# Fitting an antibody to a bacterial DRTGG domain

How can an antibody grip a surface where oily side chains, charges and bare backbone sit side by side? This site on a bacterial DRTGG domain-containing protein mixes nonpolar Val26 and Ile104, acidic Glu24 and Asp107, and basic Lys100 and Lys111. Covering the oily parts pays, but burying a polar group without a partner carries a cost.

Target sequence: MKIKEIAELVEGEIVGAPCDDSYEVVKAFSSDLMSDVLRFSMDETVLITGLCNNQTMRTAEMADLRVVLIGRDKQPDEEMLELAEDSDITIIKSKYSIFKLSGILYDAGIKPLY

Starting antibody Fv: VH: EVQLQQSGPELVQPGASVKISCKTSGYWFTGFSMHWVKQSHGKSLEWIGGIYLVIGKESYKQSFKDKATLTVDKSSSTAYMELNSLTSEDSAVYYCATSLFDYWGQGTLVTVSA VL: DILLTQSPAILSVSPGERVSFSCRASQSVYFFVHWFQQRINGSPRLLIEYAEDRASGIPSRFSGSGSGTDFTLTINSVESEDIADYYCQQFFGLRATFGSGTKLEIK

The two are predicted to dock like this:
Amino acid sequence: MKIKEIAELVEGEIVGAPCDDSYEVVKAFSSDLMSDVLRFSMDETVLITGLCNNQTMRTAEMADLRVVLIGRDKQPDEEMLELAEDSDITIIKSKYSIFKLSGILYDAGIKPLY
Amino acid sequence: EVQLQQSGPELVQPGASVKISCKTSGYWFTGFSMHWVKQSHGKSLEWIGGIYLVIGKESYKQSFKDKATLTVDKSSSTAYMELNSLTSEDSAVYYCATSLFDYWGQGTLVTVSA
Amino acid sequence: DILLTQSPAILSVSPGERVSFSCRASQSVYFFVHWFQQRINGSPRLLIEYAEDRASGIPSRFSGSGSGTDFTLTINSVESEDIADYYCQQFFGLRATFGSGTKLEIK
């Protein structure tokens, strides 16, 4: 699923690094525990989280994530957006809860990471 | 135990419409999508479309956009498919299936008399 | 539109033999191929999801493999109850496509 298709599906707004139209998301992982993010290979995976801070972006960079889906209508601040841009991380922000976001992507055929 | 119970066989005249029901039980219906599949006698399966309740969208195979209309009644956990302007080419068995196609109804035979 | 081509149309094998079903996609579909069994007068039954993950309650003699455009369903020791039609399916992004099917016959 392309990043823009995910954004449309979750009624989200794309911010952070420019959207890579060639990047395919095939798996999803939902967590607010950033240490768990670092335990898995995140190739072609979207991270779904309610954490909207600089640590989220630093963790995403360390995991080589390209796309982060942030729920609960949270707005990244300027520093977080700079970190995302510097790390080539696209952020999708959405009003939906993590559970609803996870359900939407699962029902559309995206594979659970584990 | 998840069960999908479809309405009984239909014998209809050309030009008429038919509405097939698919009642679900034993499953949490919120976040639930329903799919419809056509199988003409001796032929392969053909996806008609799906209705995705969480996002409030319907997706149709292009050839069925003007043929089929998918609806749901949440209070009775029942999905419906209406087929309009019936021709002999619409004679088939029609199945409903759950999200990711892991549960299927028993099929509904529609016969369009010449 | 994604086209799924299954070959051959008919497989005829003896009980206990290993059999493989081929599914080829017209473009890369990553691992979003699922496999279904349909016995005569029955509804389709999910066997394999995401190319290689066995569905709940499916015997271990069934396995799947492949990614991209070429996918294989394998029965490592065919039993008489395996007489059925077998379909691959691509499902991703709110749209689905089924293959043409392969009929399994047991001698």
């Amino acid at each position: 699923m392309k990043i823009k298709e995910i954004a449309e599906l979750v009624e989200g707004e794309i911010v952070g690094a420019p959207c890579d139209d060639s990047y395919e998301v095939v798996k999803a992982f939902s967590s607010d525990l950033m240490s768990d993010v670092l335990r898995f290979s995140m190739d072609e995976t979207v991270l779904i989280t309610g954490l909207c801070n600089n640590q989220t972006m630093r963790t995403a960079e360390m995991a080589d994530l390209r796309v982060v889906l942030i729920g609960r209508d949270k707005q990244p601040d300027e520093e977080m957006l700079e970190l995302a841009e510097d790390s080539d991380i696209t952020i999708i922000k959405s009003k939906y809860s993590i559970f609803k976001l996870s359900g939407i992507l699962y029902d559309a055929g995206i594979k659970p990471l584990y | 135990e998840v069960q999908l119970q479809q309405s009984g066989p239909e014998l209809v005249q050309p030009g008429a419409s038919v509405k097939i029901s698919c009642k679900t039980s034993g499953y949490w219906f919120t976040g639930f999508s329903m799919h419809w599949v056509k199988q003409s006698h001796g032929k392969s399966l053909e996806w008609i479309g799906g209705i995705y309740l969480v996002i409030g969208k319907e997706s149709y195979k292009q050839s069925f956009k003007d043929k089929a209309t998918l609806t749901v009644d949440k209070s009775s956990s029942t999905a419906y498919m209406e087929l309009n302007s019936l021709t002999s080419e619409d004679s088939a068995v029609y199945y409903c299936a759950t999200s990711l196609f892991d549960y299927w109804g028993q099929g509904t035979l529609v016969t369009v008399s010449a | 539109d994604i086209l799924l081509t299954q070959s051959p149309a008919i497989l005829s094998v003896s009980p206990g033999e290993r059999v493989s079903f081929s599914c080829r996609a017209s473009q890369s579909v990553y691992f979003f191929v699922h496999w279904f069994q349909q016995r005569i007068n029955g509804s389709p039954r999910l066997l394999i999801e995401y190319a290689e993950d066995r569905a709940s309650g499916i015997p271990s003699r069934f396995s799947g493999s492949g990614s991209g455009t070429d996918f294989t369903l394998t029965i490592n020791s065919v039993e008489s109850e395996d007489i059925a039609d077998y379909y691959c399916q691509q499902f991703f992004g709110l749209r689905a496509t089924f293959g043409s099917g392969t009929k399994l016959e047991i001698k």

All structures and binding outcomes here are computed predictions, not measurements. H: and L: mark the antibody's heavy and light chains, and unprefixed residues belong to the target. Numbering is sequential along each chain. Each mutant is built on and compared with the working design, the best so far.

## 1. H:p.Ser33Glu/H:p.Leu100Phe/L:p.Phe91Glu

H:Ser33 hydrogen-bonds to Asp107, H:Leu100 rests on Tyr106, and L:Phe91 covers Ala108 and Gly109. How do glutamates and a new ring fare here?

The mutant is computed to be strongly unfavorable. No reliable pose emerges, so any explanation is tentative, but acids near Asp107 plausibly repel it.

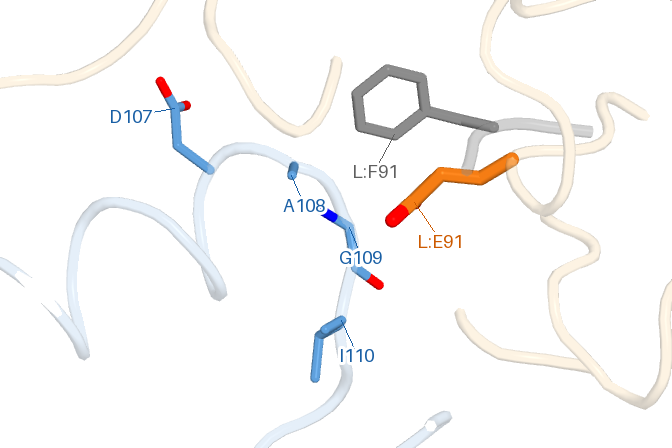
L:p.Phe91Glu is overlaid on the earlier pose near Asp107 to Ile110, with the old side chain gray, the new one orange and the target blue. These views use one predicted model apiece and draw its polar contacts as dashes; the text follows the consensus of the predictions, so the two can differ.

## 2. L:p.Tyr30Lys/L:p.Phe91Tyr

L:Tyr30 lies against Glu24 and Val26, and L:Phe91 against Ala108 and Gly109. What do a positive charge and a hydroxyl change?

This pair is computed to be favorable and enters the working design. L:Lys30 forms salt bridges with Glu24 and Glu44, while L:Tyr91 keeps the ring's packing and hydrogen-bonds to the Asp107 backbone. Either gain could offset the loss of H:Ser33's bond in this model.

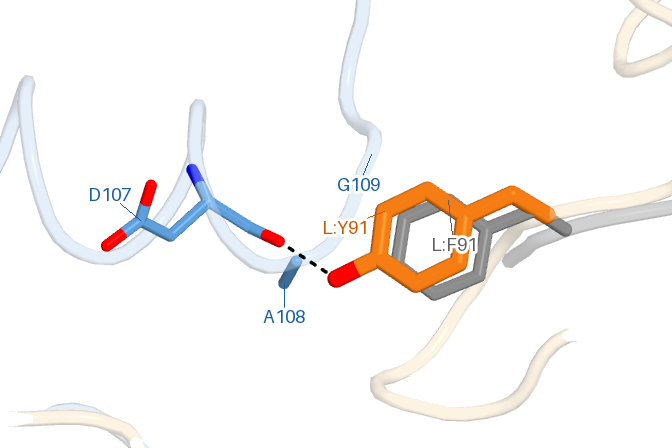
L:p.Phe91Tyr is shown with Asp107, Ala108 and Gly109.

## 3. H:p.Gly31Met/H:p.Tyr52Phe/H:p.Val54Leu

H:Gly31 and H:Tyr52 only graze Asp107, while H:Val54 meets Lys100 and Ile104. Does this helix suit more nonpolar neighbors?

The change is computed to be favorable, and all three mutations stay. H:Met31 finds no lasting contact and H:Phe52 remains marginal. H:Leu54 now packs against Gly103 and Ile104, so its longer reach is a plausible, though unisolated, cause.

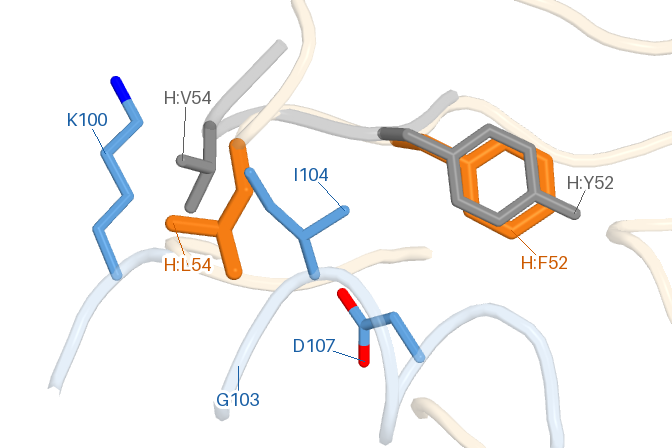
H:p.Val54Leu and H:p.Tyr52Phe appear beside Lys100, Gly103, Ile104 and Asp107.

## 4. L:p.Phe31Ile/L:p.Phe92Ser

L:Phe31 touches Val26, Lys27 and Lys111, and L:Phe92 touches Met1, Gly109 and Ile110. What happens when both rings go?

Removing them is computed to be favorable, and both mutations are kept. L:Ile31 still meets Val26 and Lys111, while L:Ser92 merely brushes Ala108. L:Lys30 loses its Glu24 salt bridge, but L:Phe32 reaches Gly109 and H:Leu54 gains a backbone hydrogen bond to Lys100. Perhaps less bulk lets the loops settle.

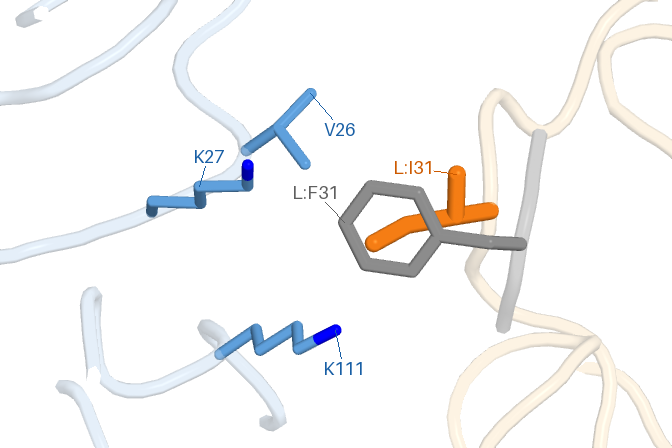
L:p.Phe31Ile is drawn with Val26, Lys27 and Lys111.

## 5. L:p.Lys30Ala/L:p.Leu94Tyr

L:Lys30 pairs with Glu44 and touches Glu24 and Val26, while L:Leu94 sits on Leu9 and Ala108. What comes of shrinking one and enlarging the other?

The result is computed to be roughly neutral, so the working design stands. L:Ala30 touches only Glu24, whereas L:Tyr94 extends to Ile104 and Asp107 and hydrogen-bonds to the Ile104 backbone. Loss and gain may cancel.

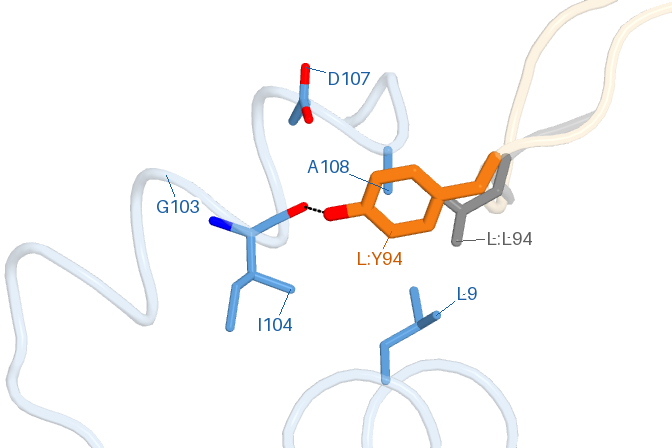
L:p.Leu94Tyr is shown among Leu9, Ile104, Asp107 and Ala108.

## 6. L:p.Phe32Tyr/L:p.Tyr50Phe

L:Phe32 contacts Val26, Gly109 and Ile110, and L:Tyr50 leans on Lys111. Does it matter which ring carries the hydroxyl?

The swap is computed to be unfavorable and is dropped. L:Tyr32 hydrogen-bonds to the backbones of Met1 and Val25 but leaves Val26 and Gly109, while L:Phe50 packs on Ile110 and Lys111. The new bonds may not repay the cost of burying a hydroxyl.

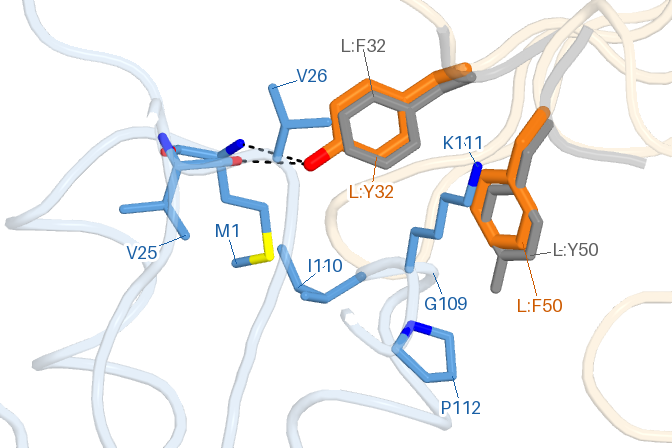
L:p.Phe32Tyr and L:p.Tyr50Phe appear with Met1, Val25, Val26 and Gly109 to Pro112.

## 7. H:p.Leu54Glu/L:p.Tyr91Phe

H:Leu54 packs against Gly103 and Ile104 and bonds to Lys100 through its backbone. L:Tyr91 bonds to the Asp107 backbone. How does adding an acid while removing a hydroxyl play out?

The prediction is unfavorable, leaving the working design unchanged. H:Glu54 hardly reaches Lys100 or Ile104, and L:Phe91 keeps its packing without the hydrogen bond. Both losses probably contribute.

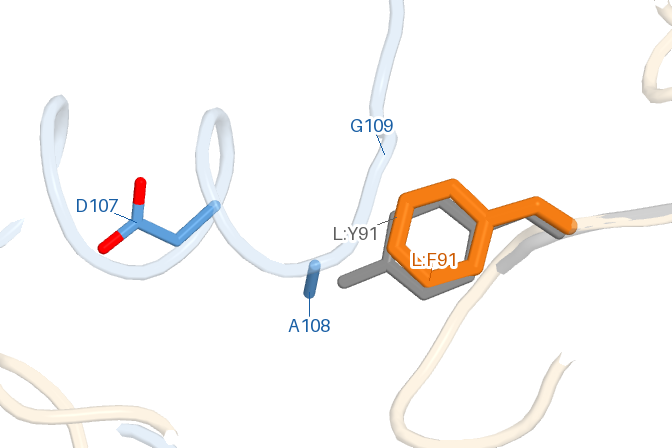
L:p.Tyr91Phe is drawn beside Asp107, Ala108 and Gly109.

## 8. H:p.Leu54Asn/L:p.Asp53Gln/L:p.Leu94Ala

H:Leu54 covers Gly103 and Ile104, L:Asp53 forms a salt bridge with Lys111, and L:Leu94 touches Leu9 and Ala108. What do two amides and an alanine offer instead?

This mutant is computed to be strongly unfavorable and is discarded. H:Asn54 loses Gly103, L:Gln53 scarcely meets Lys111, and L:Ala94 makes only a backbone bond to Ala108. Giving up a charge pair and nonpolar cover together likely explains the drop.

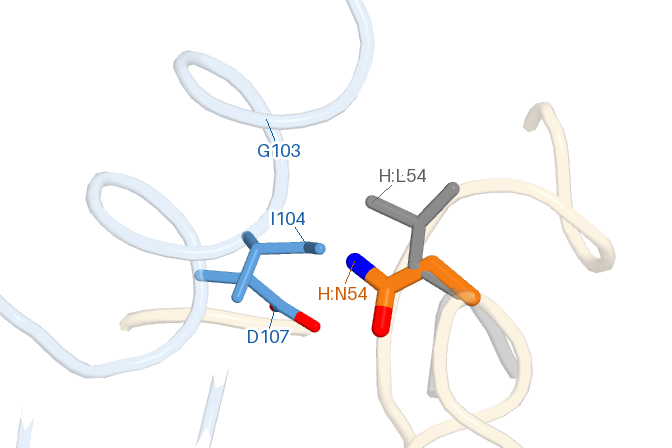
H:p.Leu54Asn is shown with Gly103, Ile104 and Asp107.

## 9. L:p.Lys30Tyr/L:p.Tyr91Gln

L:Lys30 pairs with Glu44, and L:Tyr91 covers Ala108 and Gly109 while bonding to Asp107. What if the first regains its ring and the second becomes an amide?

The outcome is computed to be very unfavorable, and no dependable pose is found. Since the starting design docks with L:Tyr30, suspicion falls mainly on losing the ring at L:91.

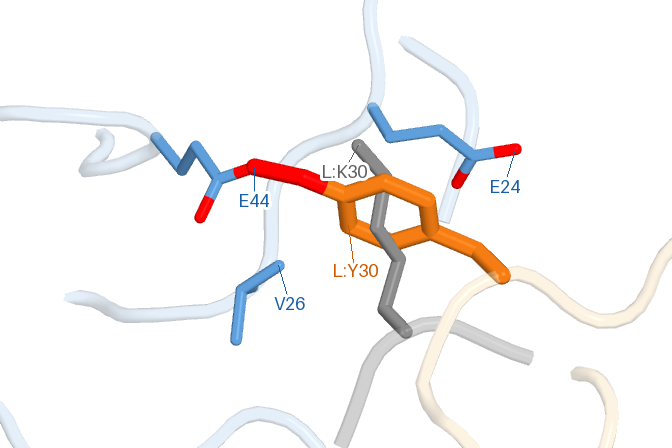
L:p.Lys30Tyr appears with Glu24, Val26 and Glu44.

## 10. H:p.Ser99Asn/L:p.Tyr50Leu/L:p.Leu94Phe

H:Ser99 hydrogen-bonds to Asp107, L:Tyr50 rests on Lys111, and L:Leu94 meets Leu9 and Ala108. Are related side chains interchangeable here?

Together they are computed to be strongly unfavorable, and none is kept. Each retains its partners, and H:Asn99 and L:Phe94 add packing on Asp107. Crowding that aspartate may shift the fit, as H:Leu54 loses its Lys100 bond, but the contacts explain little of so large a drop.

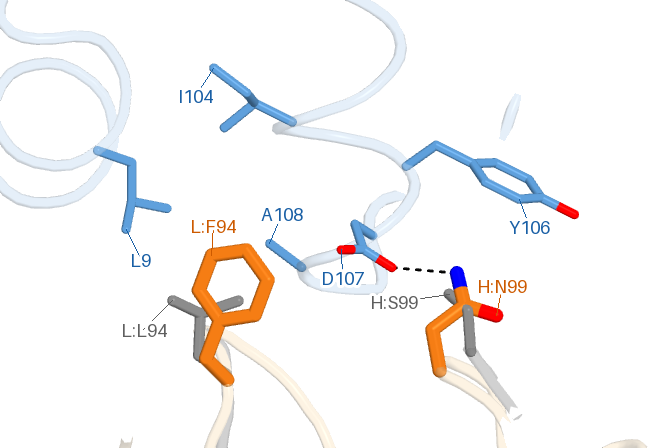
L:p.Leu94Phe and H:p.Ser99Asn are drawn near Leu9, Ile104, Asp107 and Ala108.

## 11. H:p.Ser99Asn/L:p.Phe32Tyr/L:p.Tyr50Ser

H:Ser99 binds Asp107, L:Phe32 packs on Val26, Gly109 and Ile110, and L:Tyr50 touches Lys111. How does a more polar trio fare?

It is computed to be very unfavorable and is set aside. H:Asn99 keeps the hydrogen bond, but L:Tyr32 trades its packing for bonds to the Met1 and Val25 backbones, and L:Ser50 almost loses Lys111. The target's loop is probably left poorly covered.

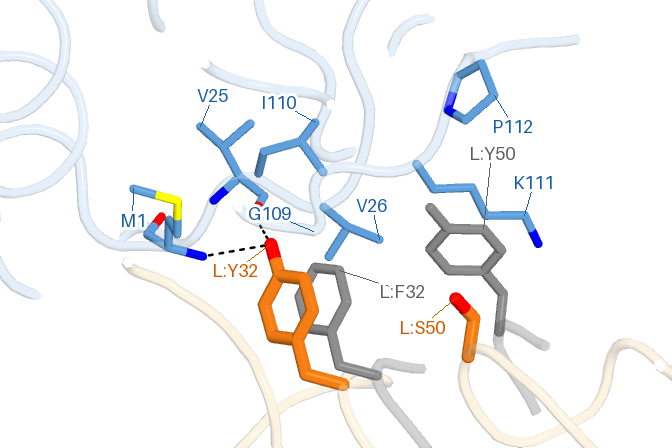
L:p.Phe32Tyr and L:p.Tyr50Ser are shown with Met1, Val25, Val26 and Gly109 to Pro112.

## 12. H:p.Ser33Met/H:p.Phe52Lys/L:p.Tyr50Gln

H:Ser33 hydrogen-bonds to Asp107, H:Phe52 skims it, and L:Tyr50 lies on Lys111. What do long, flexible side chains do here?

They are computed to be strongly unfavorable and are not adopted. With no trustworthy pose, the cause is uncertain. Lysine could in principle pair with Asp107, but methionine cannot replace serine's hydroxyl and may crowd the site.

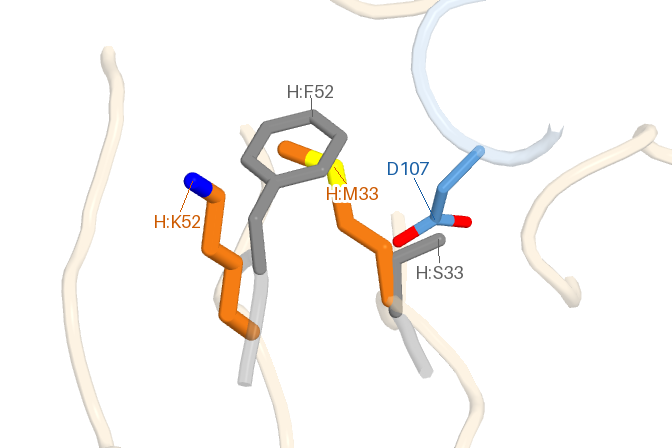
H:p.Phe52Lys and H:p.Ser33Met are overlaid on the earlier pose beside Asp107.

## 13. H:p.Leu54Val/L:p.Ile31Val/L:p.Ser92Tyr

H:Leu54 covers Gly103 and Ile104, L:Ile31 meets Val26 and Lys111, and L:Ser92 brushes Ala108. What follows from trimming the first two and enlarging the third?

This combination is computed to be unfavorable, so the working design holds. H:Val54 slips back to Lys100 and Ile104, L:Val31 only grazes Val26, and L:Tyr92 reaches Met1. The valines seem too short, despite new heavy-chain contacts with Gly103 and Tyr106.

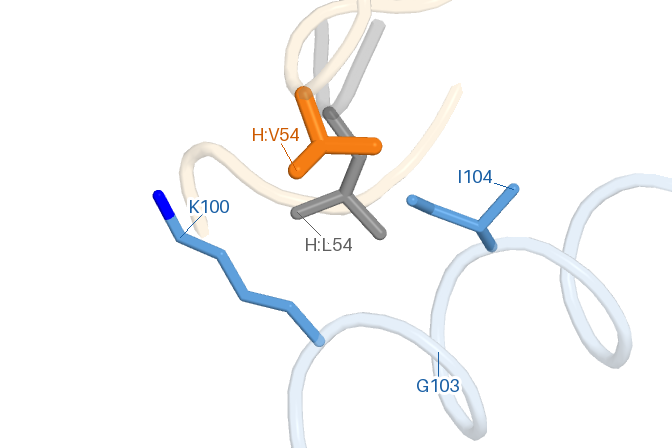
H:p.Leu54Val appears with Lys100, Gly103 and Ile104.

## 14. H:p.Asp102His/L:p.Phe32Asn/L:p.Gly93Ala

H:Asp102 has no stable target contact, L:Phe32 packs on Val26, Gly109 and Ile110, and L:Gly93 bonds backbone to backbone with Ala108. What results from removing an acid and a ring while adding a methyl?

The mutant is computed to be favorable and becomes the working design. H:His102 and L:Asn32 make only faint contacts, while L:Ala93 keeps the backbone bond and adds Met1. L:Tyr50 now packs on Gly109 and hydrogen-bonds to its backbone, possibly using room vacated by L:Phe32.

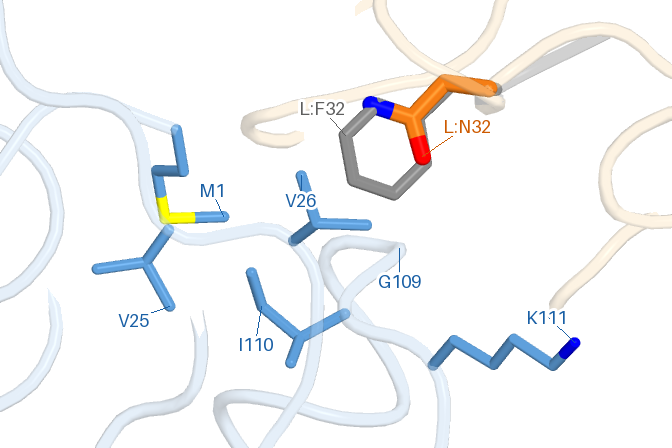
L:p.Phe32Asn is drawn near Met1, Val26, Gly109 and Ile110.

## 15. L:p.Tyr50Phe/L:p.Tyr91Gln

L:Tyr50 bonds to the Gly109 backbone and L:Tyr91 to the Asp107 backbone, each also packing nearby. Can a ring alone serve at the first, and a polar group alone at the second?

The pair is computed to be strongly unfavorable and is dropped. L:Phe50 retains only Lys111. L:Gln91 keeps its hydrogen bond but loses its packing, and L:Ala93 and L:Leu94 let go of Ala108. Ring and hydroxyl appear to work together.

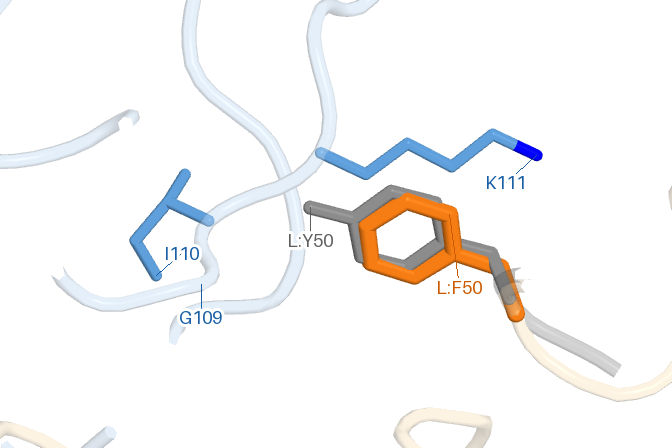
L:p.Tyr50Phe is shown beside Gly109, Ile110 and Lys111.

## 16. H:p.Ser33Arg/L:p.Tyr91Leu

H:Ser33 hydrogen-bonds to Asp107, and L:Tyr91 spans Asp107 to Gly109. How do a positive charge and a branched hydrocarbon compare?

They are computed to be very unfavorable, and neither stays. H:Arg33 makes backbone-mediated bonds with Asp107 but no salt bridge. L:Leu91 has no steady contact, and the bonds from L:Tyr50 and L:Ala93 vanish, suggesting that the ring at L:91 supports its neighbors.

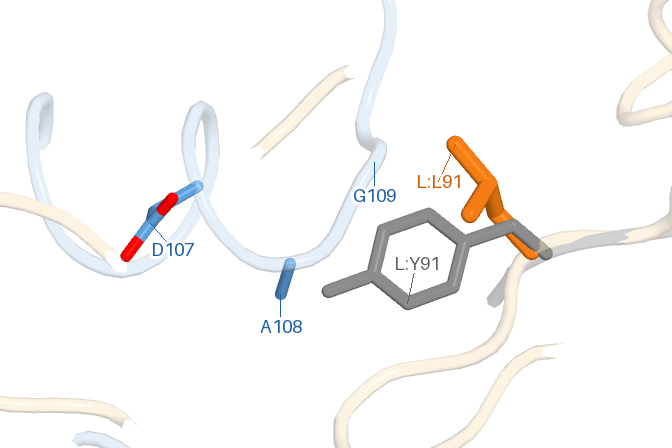
L:p.Tyr91Leu appears with Asp107, Ala108 and Gly109.

## The resulting design

Mutant 14 is the best overall and also carries the mutations of mutants 2, 3 and 4. It is computed to be far more favorable than the start, with a confidently predicted interface.

Final antibody Fv: VH: EVQLQQSGPELVQPGASVKISCKTSGYWFTMFSMHWVKQSHGKSLEWIGGIFLLIGKESYKQSFKDKATLTVDKSSSTAYMELNSLTSEDSAVYYCATSLFHYWGQGTLVTVSA VL: DILLTQSPAILSVSPGERVSFSCRASQSVKINVHWFQQRINGSPRLLIEYAEDRASGIPSRFSGSGSGTDFTLTINSVESEDIADYYCQQYSALRATFGSGTKLEIK

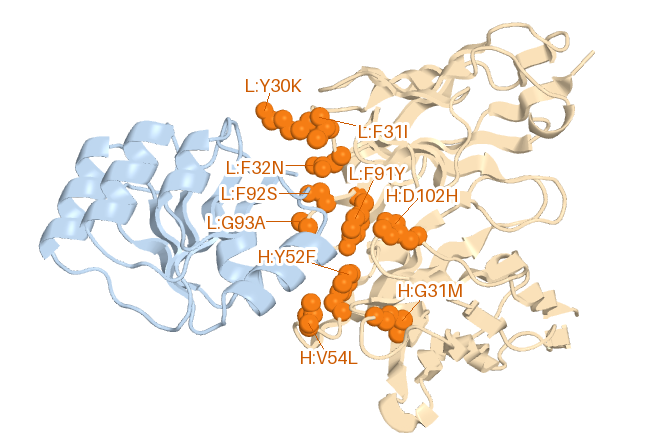
The final complex shows the target in pale blue, the antibody in pale orange, and side chains that differ from the start as orange spheres.

## What this target wants

The predictions favor a binder centered on Asp107 to Gly109. Small serines at H:33 and H:99 hydrogen-bond to Asp107, tyrosines at L:91 and L:50 combine ring packing with bonds to the target's backbone, and alanine at L:93 preserves the backbone bond to Ala108.

Around this core they favor medium-sized nonpolar side chains: H:Leu54 and H:Ile55 on Ile104, H:Leu100 on Tyr106, L:Ile31 on Val26, and L:Leu94 on Leu9 and Ala108. Complementary charges complete the fit, with L:Asp53 facing Lys111 and L:Lys30 facing Glu44, though the latter may be replaceable.

The predictions argue against acids or larger replacements for the serines near Asp107, polar residues at H:54, and replacing either central tyrosine. At L:32 and L:92 they lean toward smaller residues over rings. Because every mutant combines mutations, each single-position preference remains an inference.